# Mutating a minibinder against a SocA-like Panacea domain protein

The target is an antitoxin SocA-like Panacea domain-containing protein from Alphaproteobacteria, and the sequence used here may cover only one domain of it.

Target sequence: MHLPSKKSLNFSYPVERGLQRFRELIIYISDKSKDDPDFGSVKLNKILYFADFIAYERFGVPLTGMVYQKLTNGPAPRALLPVRAELIEEGAIRLESVPTFSFVQLRTVALRKAITDLFFADEISLVDEIIADLSGHNATDVSLRSHDLRWKAVQLNDPIPYDFIYLDTNQLTDDDIRRSKELAGEFGWR

The site centers on the target's stretch from D163 to T169, which includes the hydrophobic side chains F164, Y166 and L167. Target residues L149, K152 and A153 extend this surface, as do Y56, E57, G60 and the N-terminal segment from K7 to L9. The binder, a 66-residue minibinder, meets the site with helices 1 and 3.

Starting binder sequence: MELLRRLEANIIRFRMRKGMPREEAKRSFEEFASRVDRLGNLSEEELLRRIRSFFKSVSEEMARRR

Predicted complex (target, then binder):
Amino acid sequence: MHLPSKKSLNFSYPVERGLQRFRELIIYISDKSKDDPDFGSVKLNKILYFADFIAYERFGVPLTGMVYQKLTNGPAPRALLPVRAELIEEGAIRLESVPTFSFVQLRTVALRKAITDLFFADEISLVDEIIADLSGHNATDVSLRSHDLRWKAVQLNDPIPYDFIYLDTNQLTDDDIRRSKELAGEFGWR
Amino acid sequence: MELLRRLEANIIRFRMRKGMPREEAKRSFEEFASRVDRLGNLSEEELLRRIRSFFKSVSEEMARRR
């Protein structure tokens, strides 16, 4: 028995080599975000979440298909902690605690290049778009507003169905839907 | 009701994603919207419960058709 049935909400999605892709995506995002002073665990989780959910809608299949849950600070993959522990043991990443003015940021630092052969070029382009959108050059409140209903429809600590990518309460036209697929990392659902 | 109108395009796309033909998806949305309108003022909590049930119900029905 595996994961989602065709008869239920899709909290996970079967993806060929999904766990391998998830591991390499953590490394890839961390490497590409090394110069972002705001890159901590919350931003890593947000990038992973958007990558999987937007890929599900845009390409028909998410990048990894992992389970994401609603936590106080945003969506997070359920497997993050055990997978990061494995990557640390393998020497692929390390964690760095960086004091900030009001809290301690936990940064994932890549120690090797990700194996990107697991991904198609358009999948990597999507991840790059999301990283760029959230880097502080493109951040806007629009992305946060576009999660209001999707966020509210899930209880704290519950998994987020992939089909909930369709819960976008921003004003929508046909043009907004097409544009949202290309700008989801920058504005979310507009 | 304004909320449901904002979701119209995405709800139709969701049904089509699950295999429903476009014209049926549009008709099904109109039927759904009419039912919600007849219920009057729903609390946000009740609306969210119905939305979750809706997603589950559509997925189950379309799985049966395959």

All structures and binding outcomes here are computational predictions, and none has been measured. Each design is compared with its parent sequence, the highest-ranking one up to that point.

## E44L

E44L ranks far lower than the starting sequence. In helix 3 of the binder, E44 forms a salt bridge with target K152. Leucine cannot pair with that charge, which probably explains the drop, although the mutant has no reliable pose to inspect. The starting sequence remains the parent.

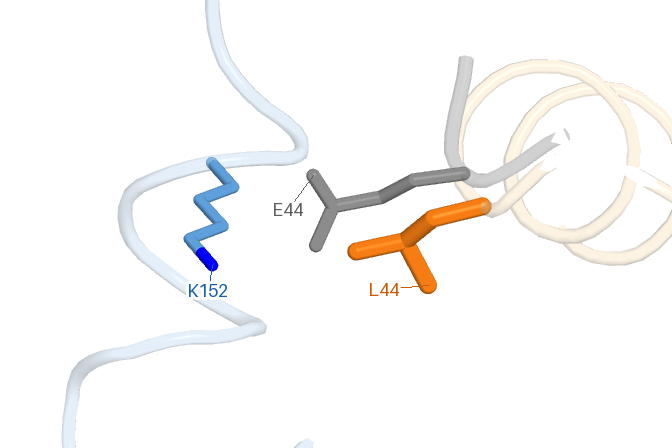
E44L is overlaid on the parent's pose near target K152, with the old side chain in gray, the new one in orange and the target in blue. The close-ups each come from a single predicted structure, whose polar contacts are dashed; the text goes by what most predictions agree on, which may be fewer bonds.

## K56E/A63N

K56E/A63N ranks higher and becomes the parent sequence. Both positions lie in binder helix 3. Residue 56 rests against target L9 before and after, while residue 63 goes from grazing target K7 to grazing S8, and the binder shifts on the site. Glutamate might suit the neighborhood of target K7, but no new salt bridge appears, and neither mutation can be credited individually.

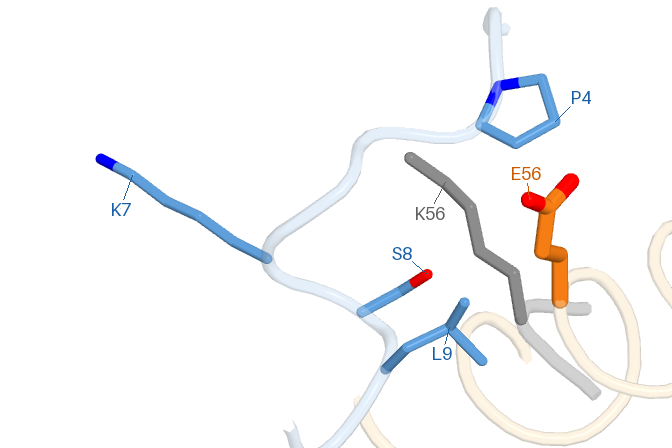
K56E is shown with target P4, K7, S8 and L9.

## R17H

R17H is expected to reduce affinity sharply and is not kept. In binder helix 1, R17 lies against target Y56, G60 and Y166, hydrogen bonding to Y166 and to the backbone of Y56 and G60. Histidine keeps these neighbors and bonds to both tyrosines, but loses the backbone bonds.

The pose also moves: binder L7 leaves target D168, and binder S59 gains a hydrogen bond to target D163. In this sequence, the shorter side chain may require a less favorable placement of the binder.

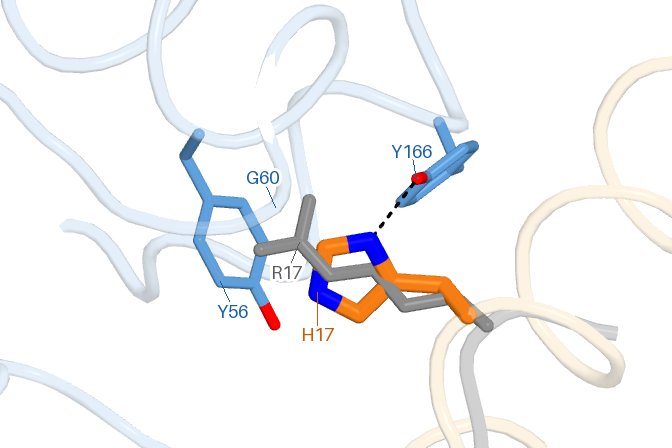
R17H appears beside target Y56, G60 and Y166, with the parent superposed on the new pose.

## R17G/R52K/F55L/E60D

The design R17G/R52K/F55L/E60D ranks far lower, so the parent stands. No dependable complex is predicted, leaving only the parent's contacts as a guide. Glycine removes the hydrogen-bonding side chain of binder R17. In helix 3, R52 bonds to the backbone of target A153, F55 lies against target D163, F164, Y166 and L167, and E60 meets target S8. All four side chains shrink, and any of them could contribute to the loss.

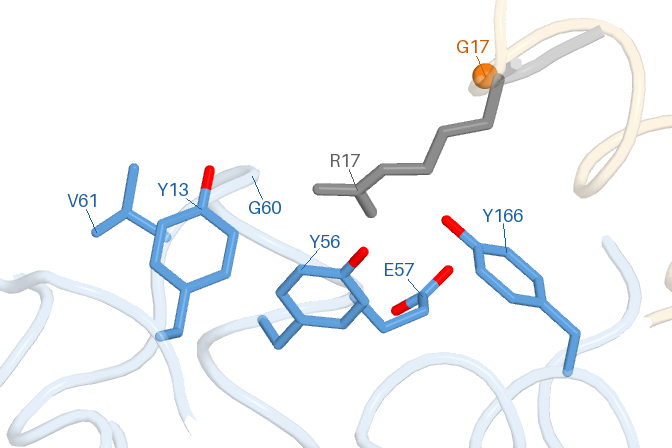
R17G is drawn among target residues including Y56, E57, G60 and Y166.

## L3Y/N10R/R17L/E60S

A large reduction in affinity is expected for L3Y/N10R/R17L/E60S, which cannot be placed confidently and is dropped. In the parent, binder N10 in helix 1 touches target Y166 and bonds to the backbone of D168, a spacing that may not suit arginine. Leucine at 17 offers no side-chain hydrogen bonds. The contacts of binder L3 with target L149 and binder E60 with target S8 may also suffer.

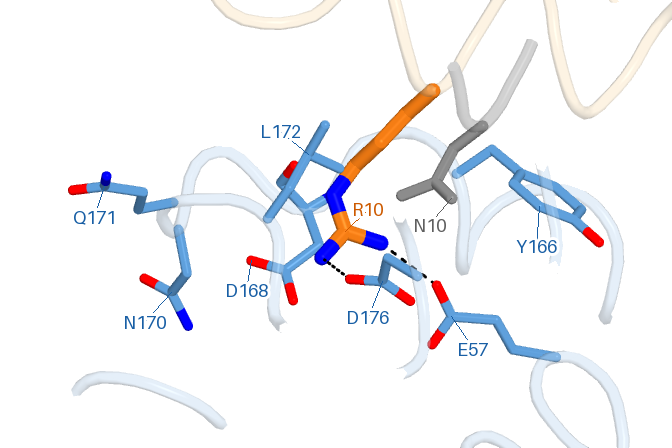
N10R is shown with nearby target residues, including E57, Y166, D168 and Q171.

## R6K/R13K/K18R/E44G

R6K/R13K/K18R/E44G ranks far below the parent sequence and is set aside, with no trustworthy pose. The helix 1 mutations preserve positive charge where binder R6 meets target T169, R13 meets target Y166, and K18 pairs with target D163. E44G removes the salt bridge to target K152 and puts a flexible residue in a helix. The E44L result makes it a plausible cause, though the other swaps may matter too.

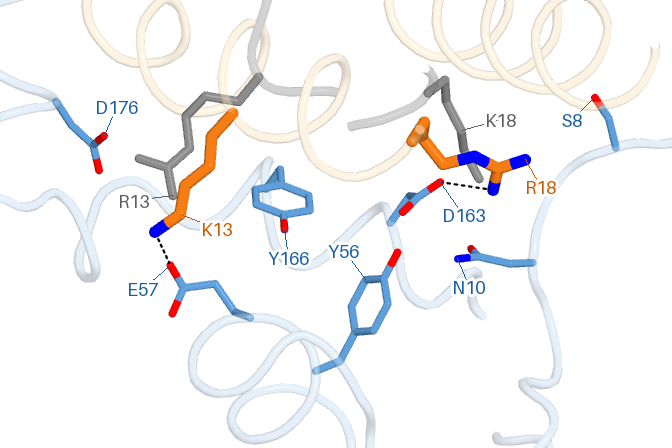
R13K and K18R are shown near target Y56, E57, D163, Y166 and D176.

## R6Q/R15M/R17H/S59N

R6Q/R15M/R17H/S59N is expected to enhance affinity, and all four mutations carry forward. In binder helix 3, N59 keeps serine's contact with target S8 and adds hydrogen bonds to the S8 backbone and to target D163. In helix 1, Q6 still meets target T169, and residue 15 has no consistent contact in either form. H17 stays against target Y56, G60 and Y166, bonding to Y166 but lacking arginine's backbone bonds.

Elsewhere, binder R13 gains a salt bridge to target D176, K18 gains a hydrogen bond to target Y56, and R52 loses its bond to target A153. R17H, costly alone, is therefore tolerated in this combination. Asparagine's amide may compensate by linking two parts of the target, but its effect is not isolated.

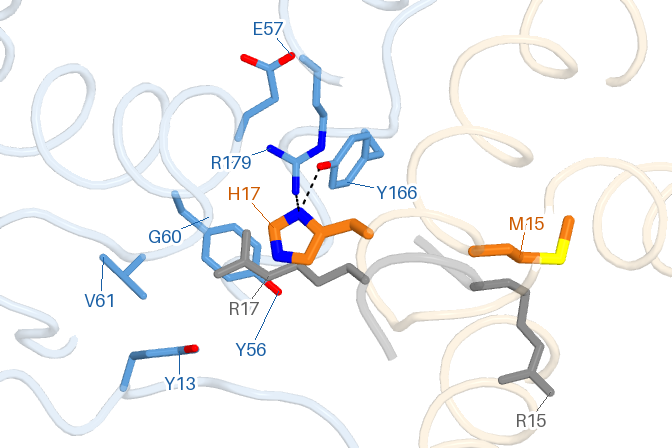
R17H and R15M are drawn with target residues including Y56, G60, Y166 and R179.

## R52I

R52I ranks higher and gives the new parent sequence. The arginine in binder helix 3 contacts target L9 and F164, whereas isoleucine sits against A153 and F164. A compact hydrophobic side chain plausibly suits this nonpolar patch, especially as arginine no longer bonds to A153 in the parent. Binder H17 also gains a hydrogen bond to the backbone of target G60. The design improves even though binder R13 loses its salt bridge to target D176 and binder F55 loses contact with target F164.

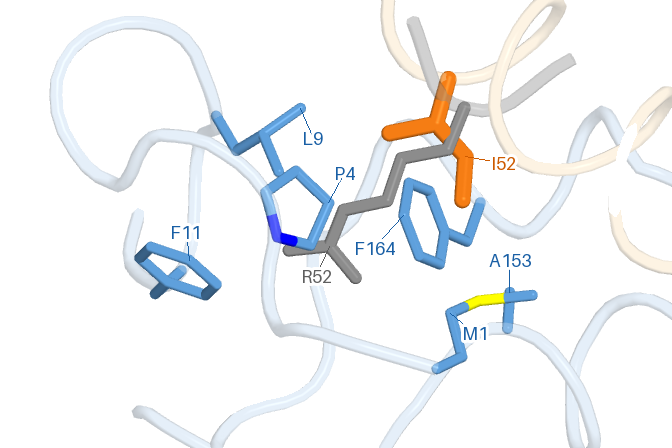
R52I is shown among target residues including L9, A153 and F164.

## E56K

E56K ranks about level with the parent sequence, which keeps E56. The restored lysine in binder helix 3 touches target S5 and S8 as well as L9, without a predicted benefit. Charge at this position seems to matter little in the current background, a further reason not to assign the earlier K56E/A63N gain to charge reversal alone.

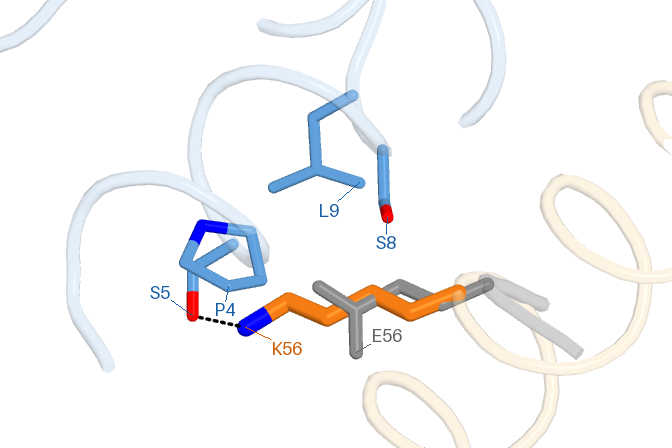
E56K appears beside target P4, S5, S8 and L9.

## F14W/L48W/I52M/F55Y

F14W/L48W/I52M/F55Y is expected to reduce affinity greatly and is discarded. In the parent, binder F14 (helix 1) and F55 (helix 3) both lie against target D163 and Y166. Binder L48 covers target K152 and A153, and I52 covers A153 and F164. Larger rings and a longer side chain at 52 may crowd this surface, but without a reliable pose that remains a guess.

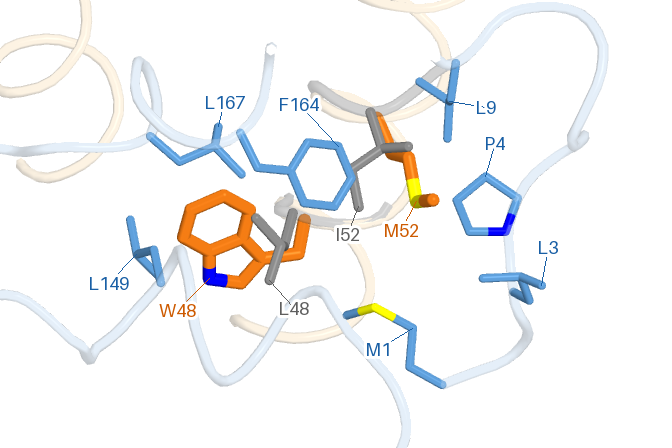
L48W and I52M are overlaid on the parent's pose near target L9, L149, F164 and L167.

## N10Y/F14K/E44Q/I52H

With N10Y/F14K/E44Q/I52H, the binder ranks far lower, and the parent is unchanged. The pose is uncertain, but each mutation has a possible cost. Tyrosine replaces the binder amide that bonds to target D168, lysine replaces the ring against target Y166, and glutamine removes the charge facing target K152. Histidine brings polarity to the patch at target A153 and F164.

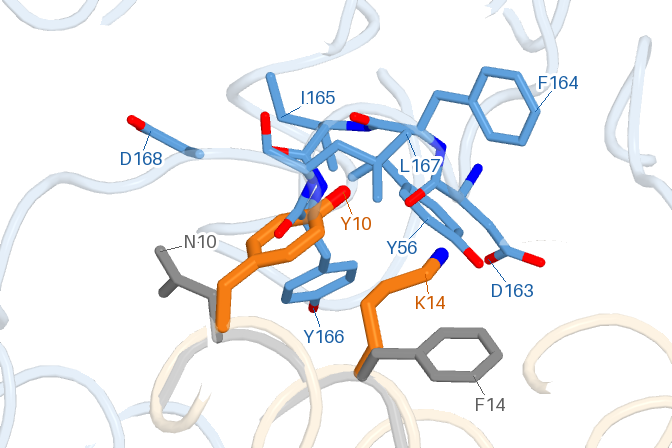
N10Y and F14K are superposed on the parent's pose beside target Y56 and D163 through D168.

## Q6D/I52D

Q6D/I52D ranks far lower and is not retained. Binder residue 6 only brushes the target in either form. D52 gives up isoleucine's contacts with target A153 and F164 and forms a salt bridge with target K7. Binder L7 also loses contact with target D168, E56 leaves target L9, and N59 loses its bond to the target S8 backbone. The new ion pair apparently cannot offset these losses, though Q6D may share the cost.

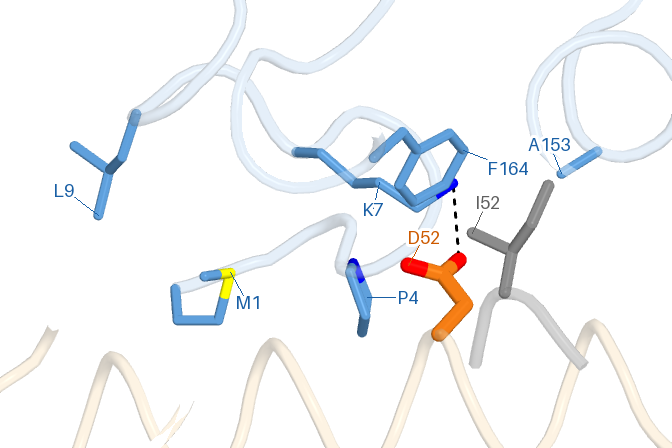
I52D is drawn with target residues including K7, L9, A153 and F164.

## Q6R/H17M/N41P/I52T

Q6R/H17M/N41P/I52T is expected to reduce affinity, so the parent stays. Binder M17 still touches target Y56 and Y166 but lacks histidine's hydrogen bonds to G60 and Y166. T52 keeps target F164 and loses A153. Binder R6 rests on target T169, F55 regains target F164, and loop residue 41 still makes no steady contact. The losses at 17 and 52 offer a likely explanation, although the mutations cannot be separated.

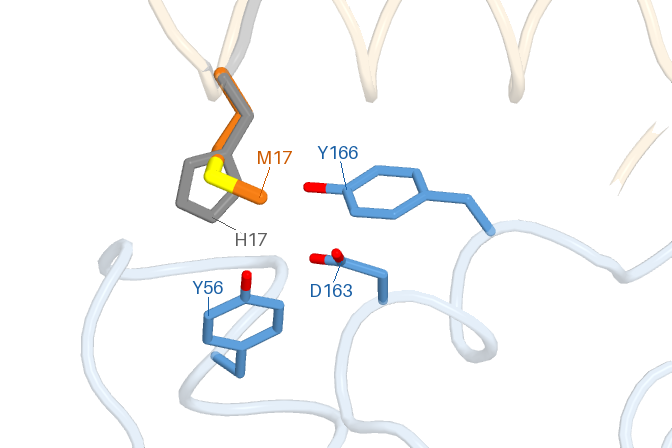
H17M is shown near target Y56, D163 and Y166, with the parent overlaid on the new pose.

## N10H/H17K/K18R/I52F

N10H/H17K/K18R/I52F ranks much lower, yields no convincing pose and is not carried forward. It alters much of the polar face of binder helix 1: N10 bonds to target D168, H17 to target G60 and Y166, and K18 to target Y56 and D163. The replacements are still polar, but their different shapes may miss these partners. Phenylalanine also adds bulk beside target A153 and F164.

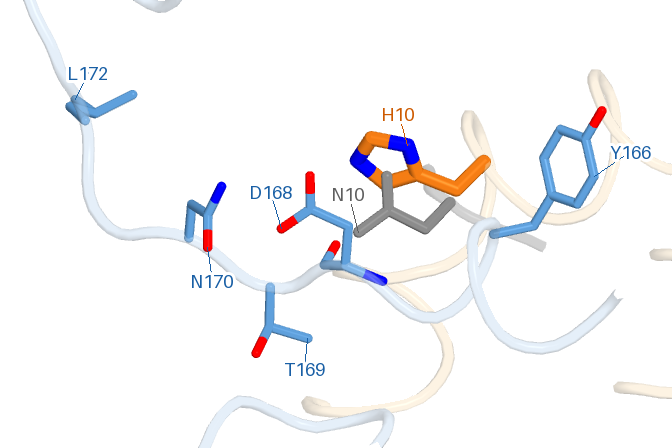
N10H appears with target Y166, D168, T169, N170 and L172.

## I52F

On its own, I52F is expected to reduce affinity substantially, and the parent keeps I52. The ring contacts target L9 and F164 instead of A153 and F164. In helix 1, binder R13 loses its packing and salt bridge with target E57, and H17 loses its bond to the target G60 backbone. This suggests that a bulky ring on helix 3 disturbs the fit across the interface, so hydrophobicity alone is not enough at 52.

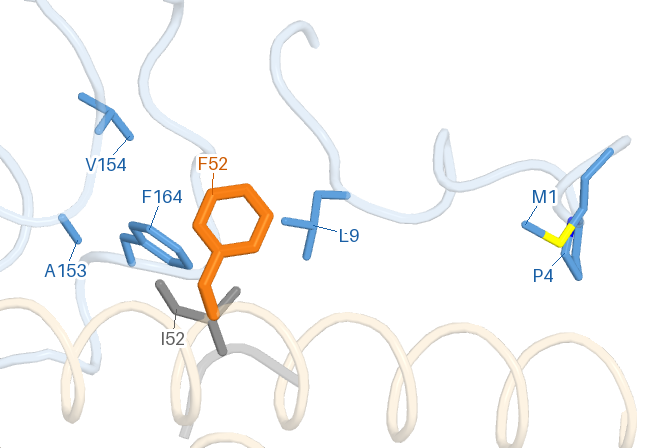
I52F is shown among target residues including L9, A153, V154 and F164.

## R6Q/R15M/R17H/R52I/K56E/S59N/A63N

The best design combines K56E/A63N, R6Q/R15M/R17H/S59N and R52I. It ranks far higher than the starting sequence, and its interface is predicted with confidence.

Final binder sequence: MELLRQLEANIIRFMMHKGMPREEAKRSFEEFASRVDRLGNLSEEELLRRIISFFESVNEEMNRRR

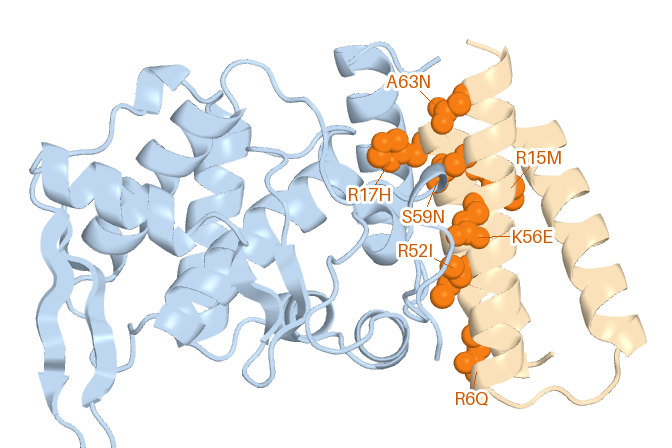
The whole complex shows the target in pale blue and the binder in pale orange, with side chains that differ from the start as orange spheres.

## What the predictions favor

The predictions favor a closely fitted hydrophobic center, with binder L7, F14, L48, I52 and F55 covering target L149, A153, F164, Y166 and L167. The clearest evidence is at binder position 52, where isoleucine outranks both arginine and phenylalanine in single mutations. Designs with aspartate, threonine or histidine there rank lower, as does one that enlarges several central residues, though all of these carry multiple mutations.

Around that center, the favored binder has polar side chains that reach specific partners. Binder E44 pairs with target K152, and every design that removes this charge ranks far lower. Binder N10 bonds to target D168, R13 to target E57, K18 to target Y56 and D163, and N59 to target S8 and D163, although none of these is tested alone.

At binder position 17, the predictions favor hydrogen bonding toward target G60 and Y166, from arginine or, with suitable accompanying mutations, histidine. Position 56 accepts either charge. The changes to avoid are removing the acid at 44, placing a bulky ring at 52 and, less certainly, making 52 acidic or 17 nonpolar.